Scientist: What are we starting from? I have an antibody Fv and its target, a Ycfa family protein.

Target: MSNKLLPVPRRELIRRLGKLGFVGPFPGAGHEYMSRGLLEVRIPNPHGSDISTALLQKILKRAGISREEWFDTD

Starting design: VH: QVQLVQSGAEVKKPGSSVKVSCKASGGTFSKHTMSWVRQAPGQGLEWMGGILALFGLINYAQKFQGRVTITADESTSTAYMELSSLRSEDTAVYYCARMGKTQGNAFDIWGQGTMVTVSS VL: DIQMTQSPSTLSASVGDRVTITCRASRDISKYLAWYQQKPGKAPKLLIYLASTLESGVPSRFSGSGSGTEFTLTISSLQPDDFATYYCQQAYMTPPVTFGGGTKVEIK

Predicted complex (target, then binder):
Amino acid sequence: MSNKLLPVPRRELIRRLGKLGFVGPFPGAGHEYMSRGLLEVRIPNPHGSDISTALLQKILKRAGISREEWFDTD
Amino acid sequence: QVQLVQSGAEVKKPGSSVKVSCKASGGTFSKHTMSWVRQAPGQGLEWMGGILALFGLINYAQKFQGRVTITADESTSTAYMELSSLRSEDTAVYYCARMGKTQGNAFDIWGQGTMVTVSS
Amino acid sequence: DIQMTQSPSTLSASVGDRVTITCRASRDISKYLAWYQQKPGKAPKLLIYLASTLESGVPSRFSGSGSGTEFTLTISSLQPDDFATYYCQQAYMTPPVTFGGGTKVEIK
């Protein structure tokens, strides 16, 4: 069994994006965001729930983060 | 080993344009923000703009908006900066620099610099 | 835009001296500050990122500290190789990227 994406709390997403060089979170219109260079990534607010694997996949794609890079942050 | 190798020195007349190249080797190019930073003789560092080729994102410093064009060719792993309407004040060394992924928006790799001299 | 102010602009020191360079940001930038060394005719070289983390291969006599608006670069015992110009850079809100004006460390 290879590495599978799992749901993560919002705080864990922020922590791991930080390890990947993203700065923030910053206030934005409607949602907070984190940035790295020219790239901005919206940070969802699931109101206490984990960020689903489907949503996490979208975030990682938007952030230019491979599954390998993501798992290296654990 | 990632290296950024820039094109050679140029001497230009006022009113002309210059295009400087920056070729990346030994690593991924398109996933990093590539920036251009210049330094006039005896002066500090001045950011001109940058490109993130993977997503087609470009940003220019306000001072250079309208005169600078930054592009990239992913097939050759080369970034370009073109500065038009040159003046004597544009005499500087022009660096390309790569933003590292883990260094919190710091530039981890720099090209050797390209001297551009604008003389009347 | 975030302005970065370095001091002093020039510093004279001897081999073995402890050298401290200061960088101030016009607003709170948390820990998102980098330090660069530049020797004449050479590109800048990253020394420190995230205010206090040494880049790989940088000698341990270099250290950084600070958060918020005030940051320092310290060289614990100045070596001949350390005579150079040092720049800070805010890495908090980019673009635009902004640098300090530089500090030239000269032999006394």

Colleague: The structures and binding outcomes here all come from computation, not measurement. Numbering runs sequentially along the heavy chain (HC) and light chain (LC). The Fv sits over the target's Gly37, Leu38 and Leu39, with HC Leu52, Phe55 and Leu57 against the leucines. HC CDR-H3 reaches the target's Arg36 and Glu69, while LC Tyr32, Tyr92 and Met93 cover a target loop bearing Val23 and Phe26.

Scientist: HC Asn105 hydrogen-bonds to the backbone of target Gly37. What does N105Y do?

Colleague: That design is predicted to bind more weakly. The tyrosine lies against target Arg36 and Gly37, but the pose shifts. Despite new contacts elsewhere, the hydrogen bond is lost, as is the one from HC Thr33 to target Leu38. The ring is probably too bulky here.

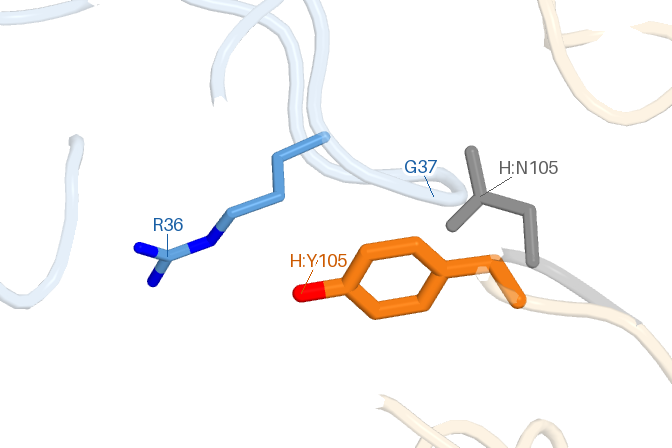
HC N105Y near target Arg36 and Gly37, with the old binder laid onto the new pose (old side chain gray, new orange, target blue). These views use one predicted model apiece and draw its polar contacts as dashes; the discussion ignores those that don't recur across predictions.

Scientist: HC Thr33 rests on target Leu38 and hydrogen-bonds to its backbone. How about T33Y?

Colleague: Predicted binding is far weaker. No reliable pose emerges, so new contacts can't be described. Presumably a large ring cannot fit where threonine approaches the backbone so closely.

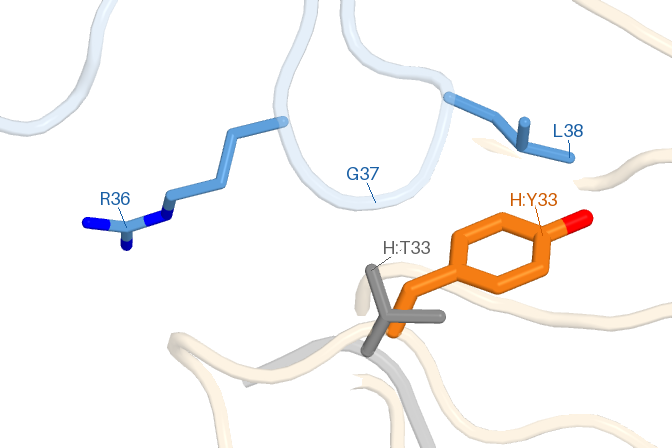
HC T33Y with target Arg36, Gly37 and Leu38.

Scientist: And LC Y92F, where the tyrosine touches target Val23 and Phe26?

Colleague: It is predicted to bind about as tightly as the parent sequence. Phenylalanine keeps both contacts, suggesting the hydroxyl contributes little.

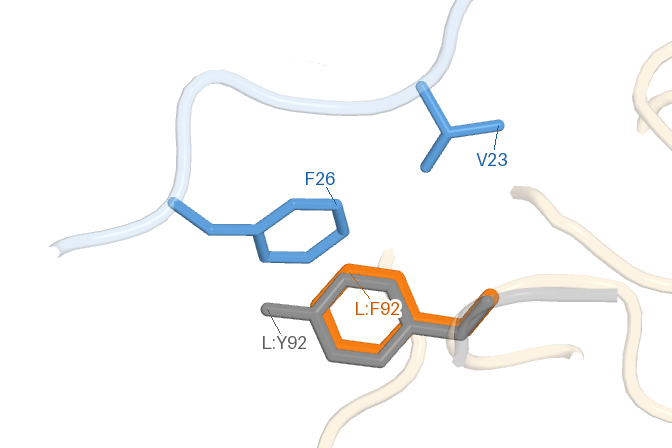
LC Y92F with target Val23 and Phe26.

Scientist: HC Lys101 forms a salt bridge with target Glu69 and a backbone hydrogen bond with Gly21, but lies against the positively charged Arg36. What about K101E?

Colleague: Predicted binding is essentially unchanged. The backbone bond stays, but the glutamate now sits near target Glu69, apparently trading one repulsion for another. Meanwhile HC Lys31 pairs with Glu69, and HC Phe55 reaches target Arg62.

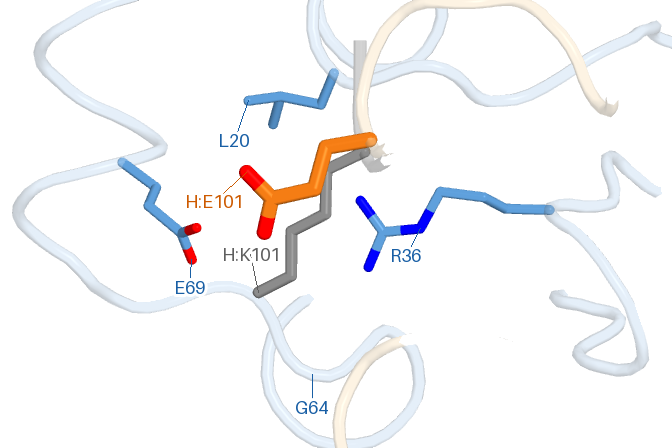
HC K101E with target Leu20, Arg36, Gly64 and Glu69.

Scientist: What if the same lysine becomes leucine, HC K101L?

Colleague: This design is predicted to bind more tightly and becomes the parent sequence. Leucine lies against target Arg36, though the Gly21 bond drops out. HC Lys31, now near Arg36, pairs with target Glu69 and hydrogen-bonds to the Gly64 backbone. That salt bridge also appears with K101E, so the likelier advantage is a neutral side chain that neither charged neighbour repels.

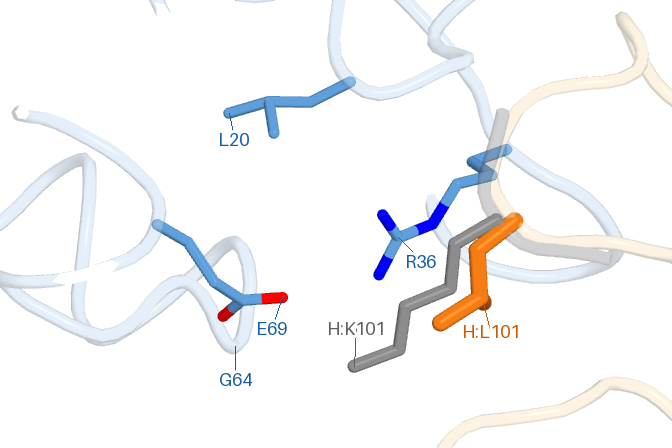
HC K101L with target Leu20, Arg36, Gly64 and Glu69.

Scientist: LC Tyr32 leans on target Val23. Does Y32H matter?

Colleague: The prediction shows no real change in binding. Histidine still meets Val23, as does LC Tyr92, so either ring seems adequate.

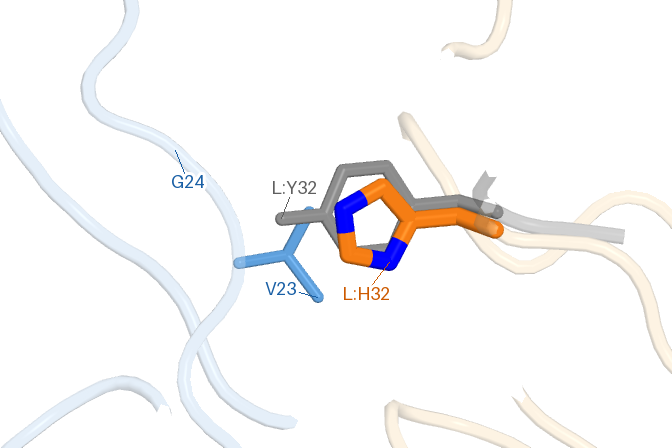
LC Y32H with target Val23 and Gly24.

Scientist: How about HC K31R, given that lysine's links to target Gly64 and Glu69 and its closeness to Arg36?

Colleague: Binding is predicted to stay about level. Arginine reproduces the hydrogen bond, the salt bridge and the nearby like charge, so the two appear interchangeable.

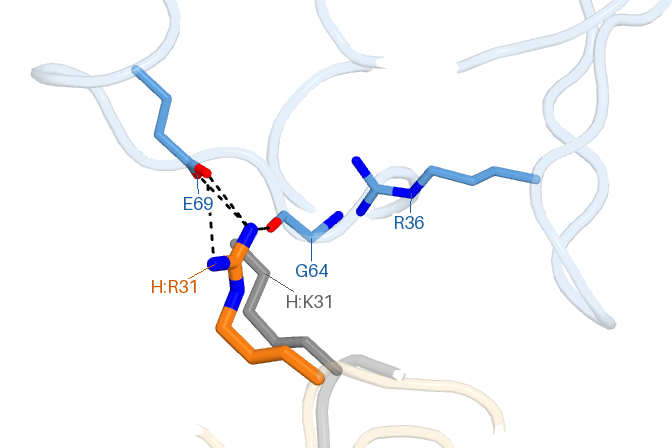
HC K31R with target Arg36, Gly64 and Glu69.

Scientist: HC Phe55 now spans target Leu39, Ala63 and Gly64. What happens with F55M?

Colleague: The design is predicted to bind more weakly. Methionine retains only Leu39. A flexible chain probably covers this patch less well than a broad, flat ring.

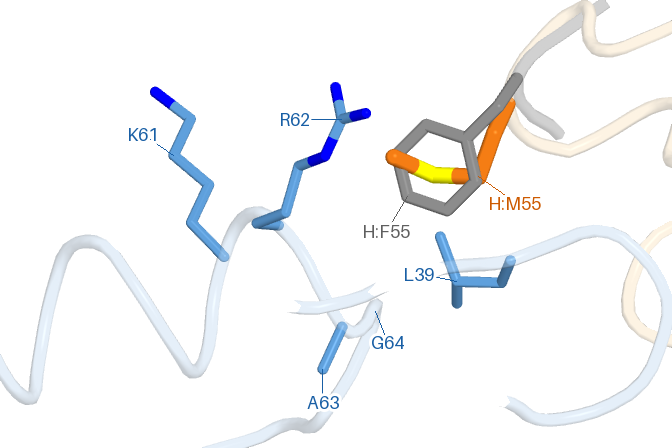
HC F55M with target Leu39, Lys61, Arg62, Ala63 and Gly64.

Scientist: Nearby, HC Leu52 touches target Leu38 and Leu39. And L52F?

Colleague: Weaker binding is predicted. Phenylalanine touches the same leucines, and HC Lys31 is no longer near target Arg36, neither of which explains the loss. The ring may simply fit less comfortably.

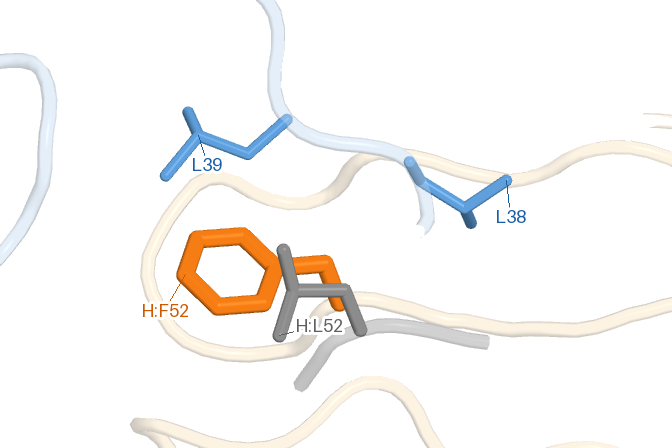
HC L52F with target Leu38 and Leu39.

Scientist: Back at HC Phe55, over target Leu39, Ala63 and Gly64, what does F55S give?

Colleague: It is predicted to bind more weakly than the parent sequence. Serine only grazes Leu39. As with methionine, the likely cost is lost coverage of the patch.

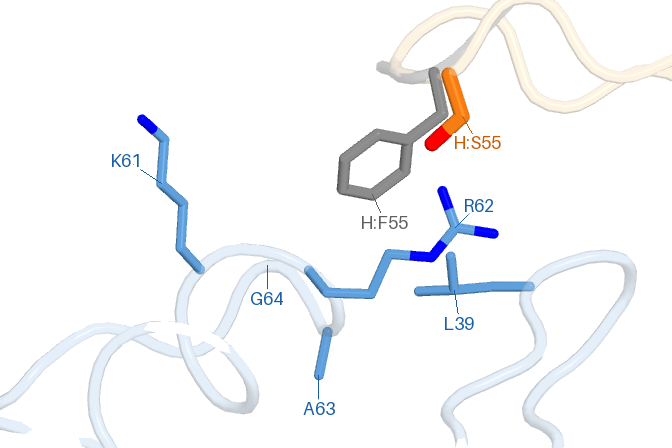
HC F55S with target Leu39, Lys61, Arg62, Ala63 and Gly64.

Scientist: HC Thr102 just brushes target Lys19 and Gly21. What about T102Y?

Colleague: Predicted binding hardly moves. Tyrosine meets target Leu20 and hydrogen-bonds to Glu69, but added contacts need not bring a net gain, perhaps because they displace water from polar groups.

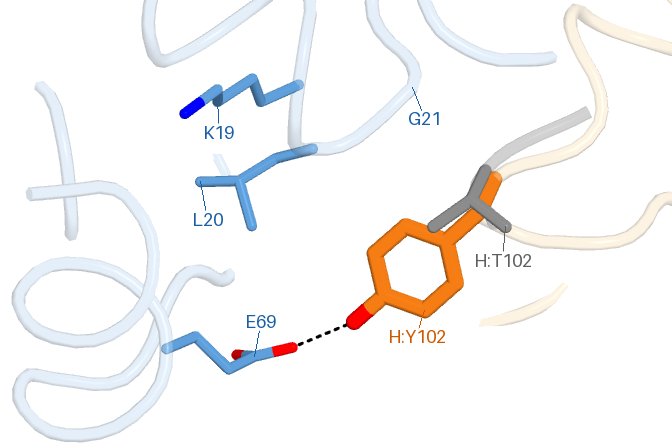
HC T102Y with target Lys19, Leu20, Gly21 and Glu69.

Scientist: HC Met99 is in only faint contact with target Gly37. How does M99Q fare?

Colleague: About the same, in predicted binding. Glutamine is equally marginal against Gly37, so exchanging one flexible chain for another seems to alter little.

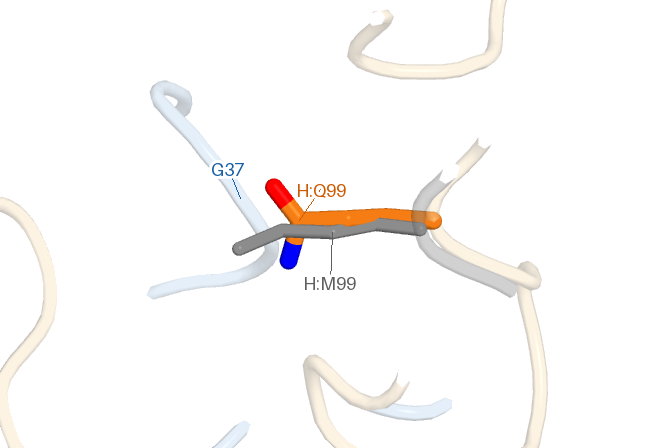
HC M99Q with target Gly37.

Scientist: LC Val97 has no consistent contact with the target. What does V97W do?

Colleague: That design is predicted to bind more tightly, and it is the new parent sequence. Tryptophan reaches target Gly37 and Leu38. LC Tyr32 also gains contact with target Phe26 and a hydrogen bond to the Gly24 backbone, while the LC Met93 backbone bonds to target Ser35. The large ring probably fills space valine leaves empty and settles the neighbouring loops.

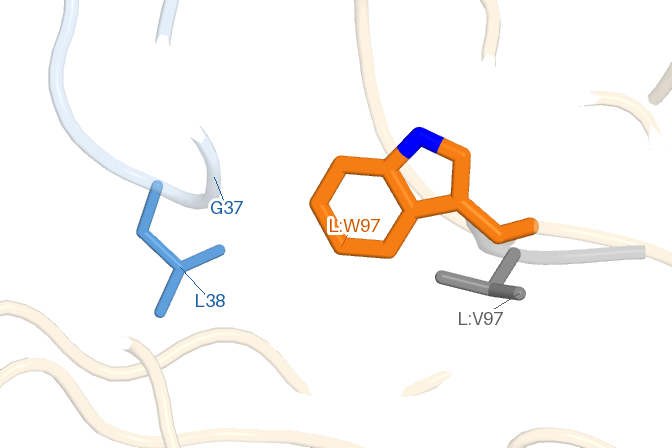
LC V97W with target Gly37 and Leu38.

Scientist: On this parent sequence, HC Lys31 still engages target Gly64 and Glu69 near Arg36. What of K31R here?

Colleague: Again, predicted binding is much the same. Arginine keeps those interactions, suggesting either positive side chain serves.

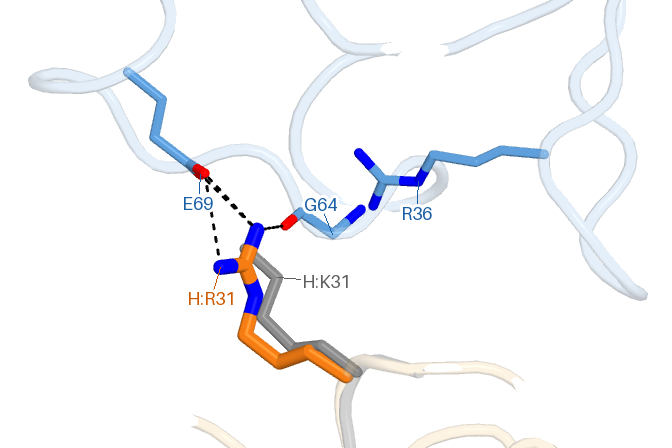
HC K31R with target Arg36, Gly64 and Glu69.

Scientist: HC Met99 now rests against target Gly37. And M99I?

Colleague: Tighter binding is predicted, so the mutation joins the parent sequence. Isoleucine also rests on Gly37, while HC Lys31 moves away from target Arg36 and HC Leu52 loses target Leu38. The contacts don't clearly explain the gain. A branched hydrophobic side chain may sit more firmly than methionine or glutamine, though glutamine was assessed on an earlier parent sequence.

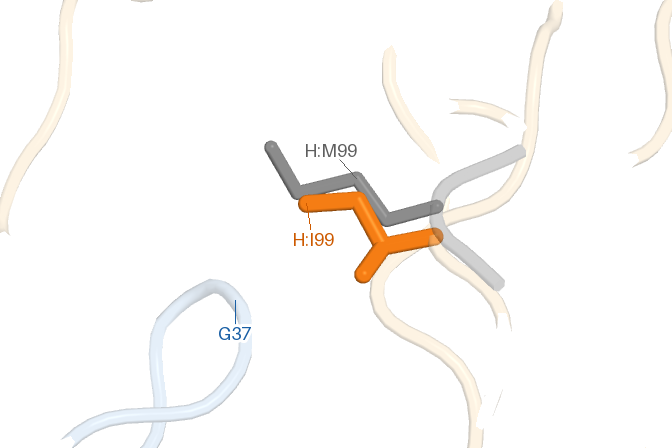
HC M99I with target Gly37.

Scientist: HC Ile51 scarcely reaches target Leu38. What about I51K?

Colleague: It is predicted to bind comparably. Lysine stays just as peripheral, which probably explains why the charge is tolerated.

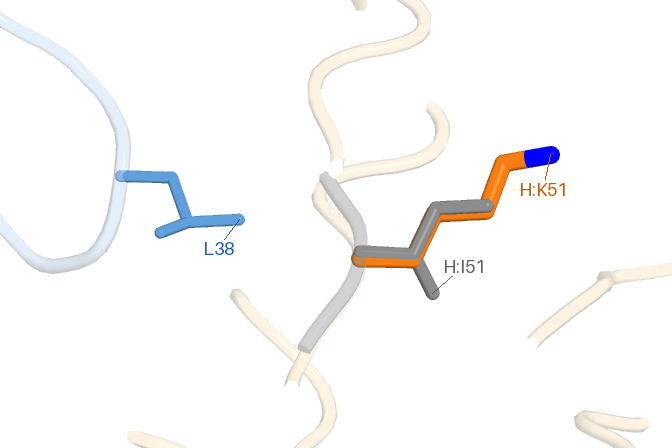
HC I51K with target Leu38.

Scientist: Which design comes out best overall?

Colleague: The one with HC M99I + HC K101L + LC V97W. It is predicted to bind far more tightly than the starting design, with a confidently modelled interface in which HC Leu101 shows the backbone bond to target Gly21 again.

Final design: VH: QVQLVQSGAEVKKPGSSVKVSCKASGGTFSKHTMSWVRQAPGQGLEWMGGILALFGLINYAQKFQGRVTITADESTSTAYMELSSLRSEDTAVYYCARIGLTQGNAFDIWGQGTMVTVSS VL: DIQMTQSPSTLSASVGDRVTITCRASRDISKYLAWYQQKPGKAPKLLIYLASTLESGVPSRFSGSGSGTEFTLTISSLQPDDFATYYCQQAYMTPPWTFGGGTKVEIK

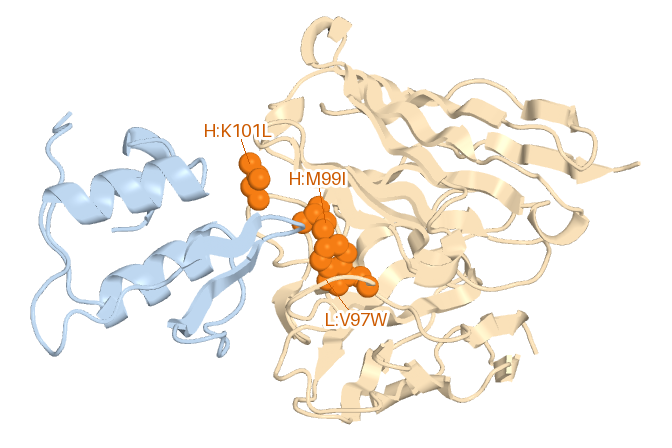
The whole final complex, with the target pale blue, the binder pale orange and side chains that differ from the start as orange spheres.

Scientist: So what does this target want from a binder?

Colleague: The predictions favor hydrophobic cover around the target's Gly37, Leu38 and Leu39: tryptophan at LC 97, isoleucine at HC 99, leucine at HC 52 and phenylalanine at HC 55. They favor small polar residues, HC Thr33 and Asn105, bonding to the target backbone there. Near target Arg36 and Glu69, they prefer neutral leucine at HC 101, with lysine or arginine at HC 31 supplying the salt bridge. Rings at LC 32 and 92 cover the target's Val23 and Phe26 loop, with some latitude in type. They disfavor bulky aromatics at HC 52, 105 and especially 33, either charge at HC 101, and giving up the ring at HC 55.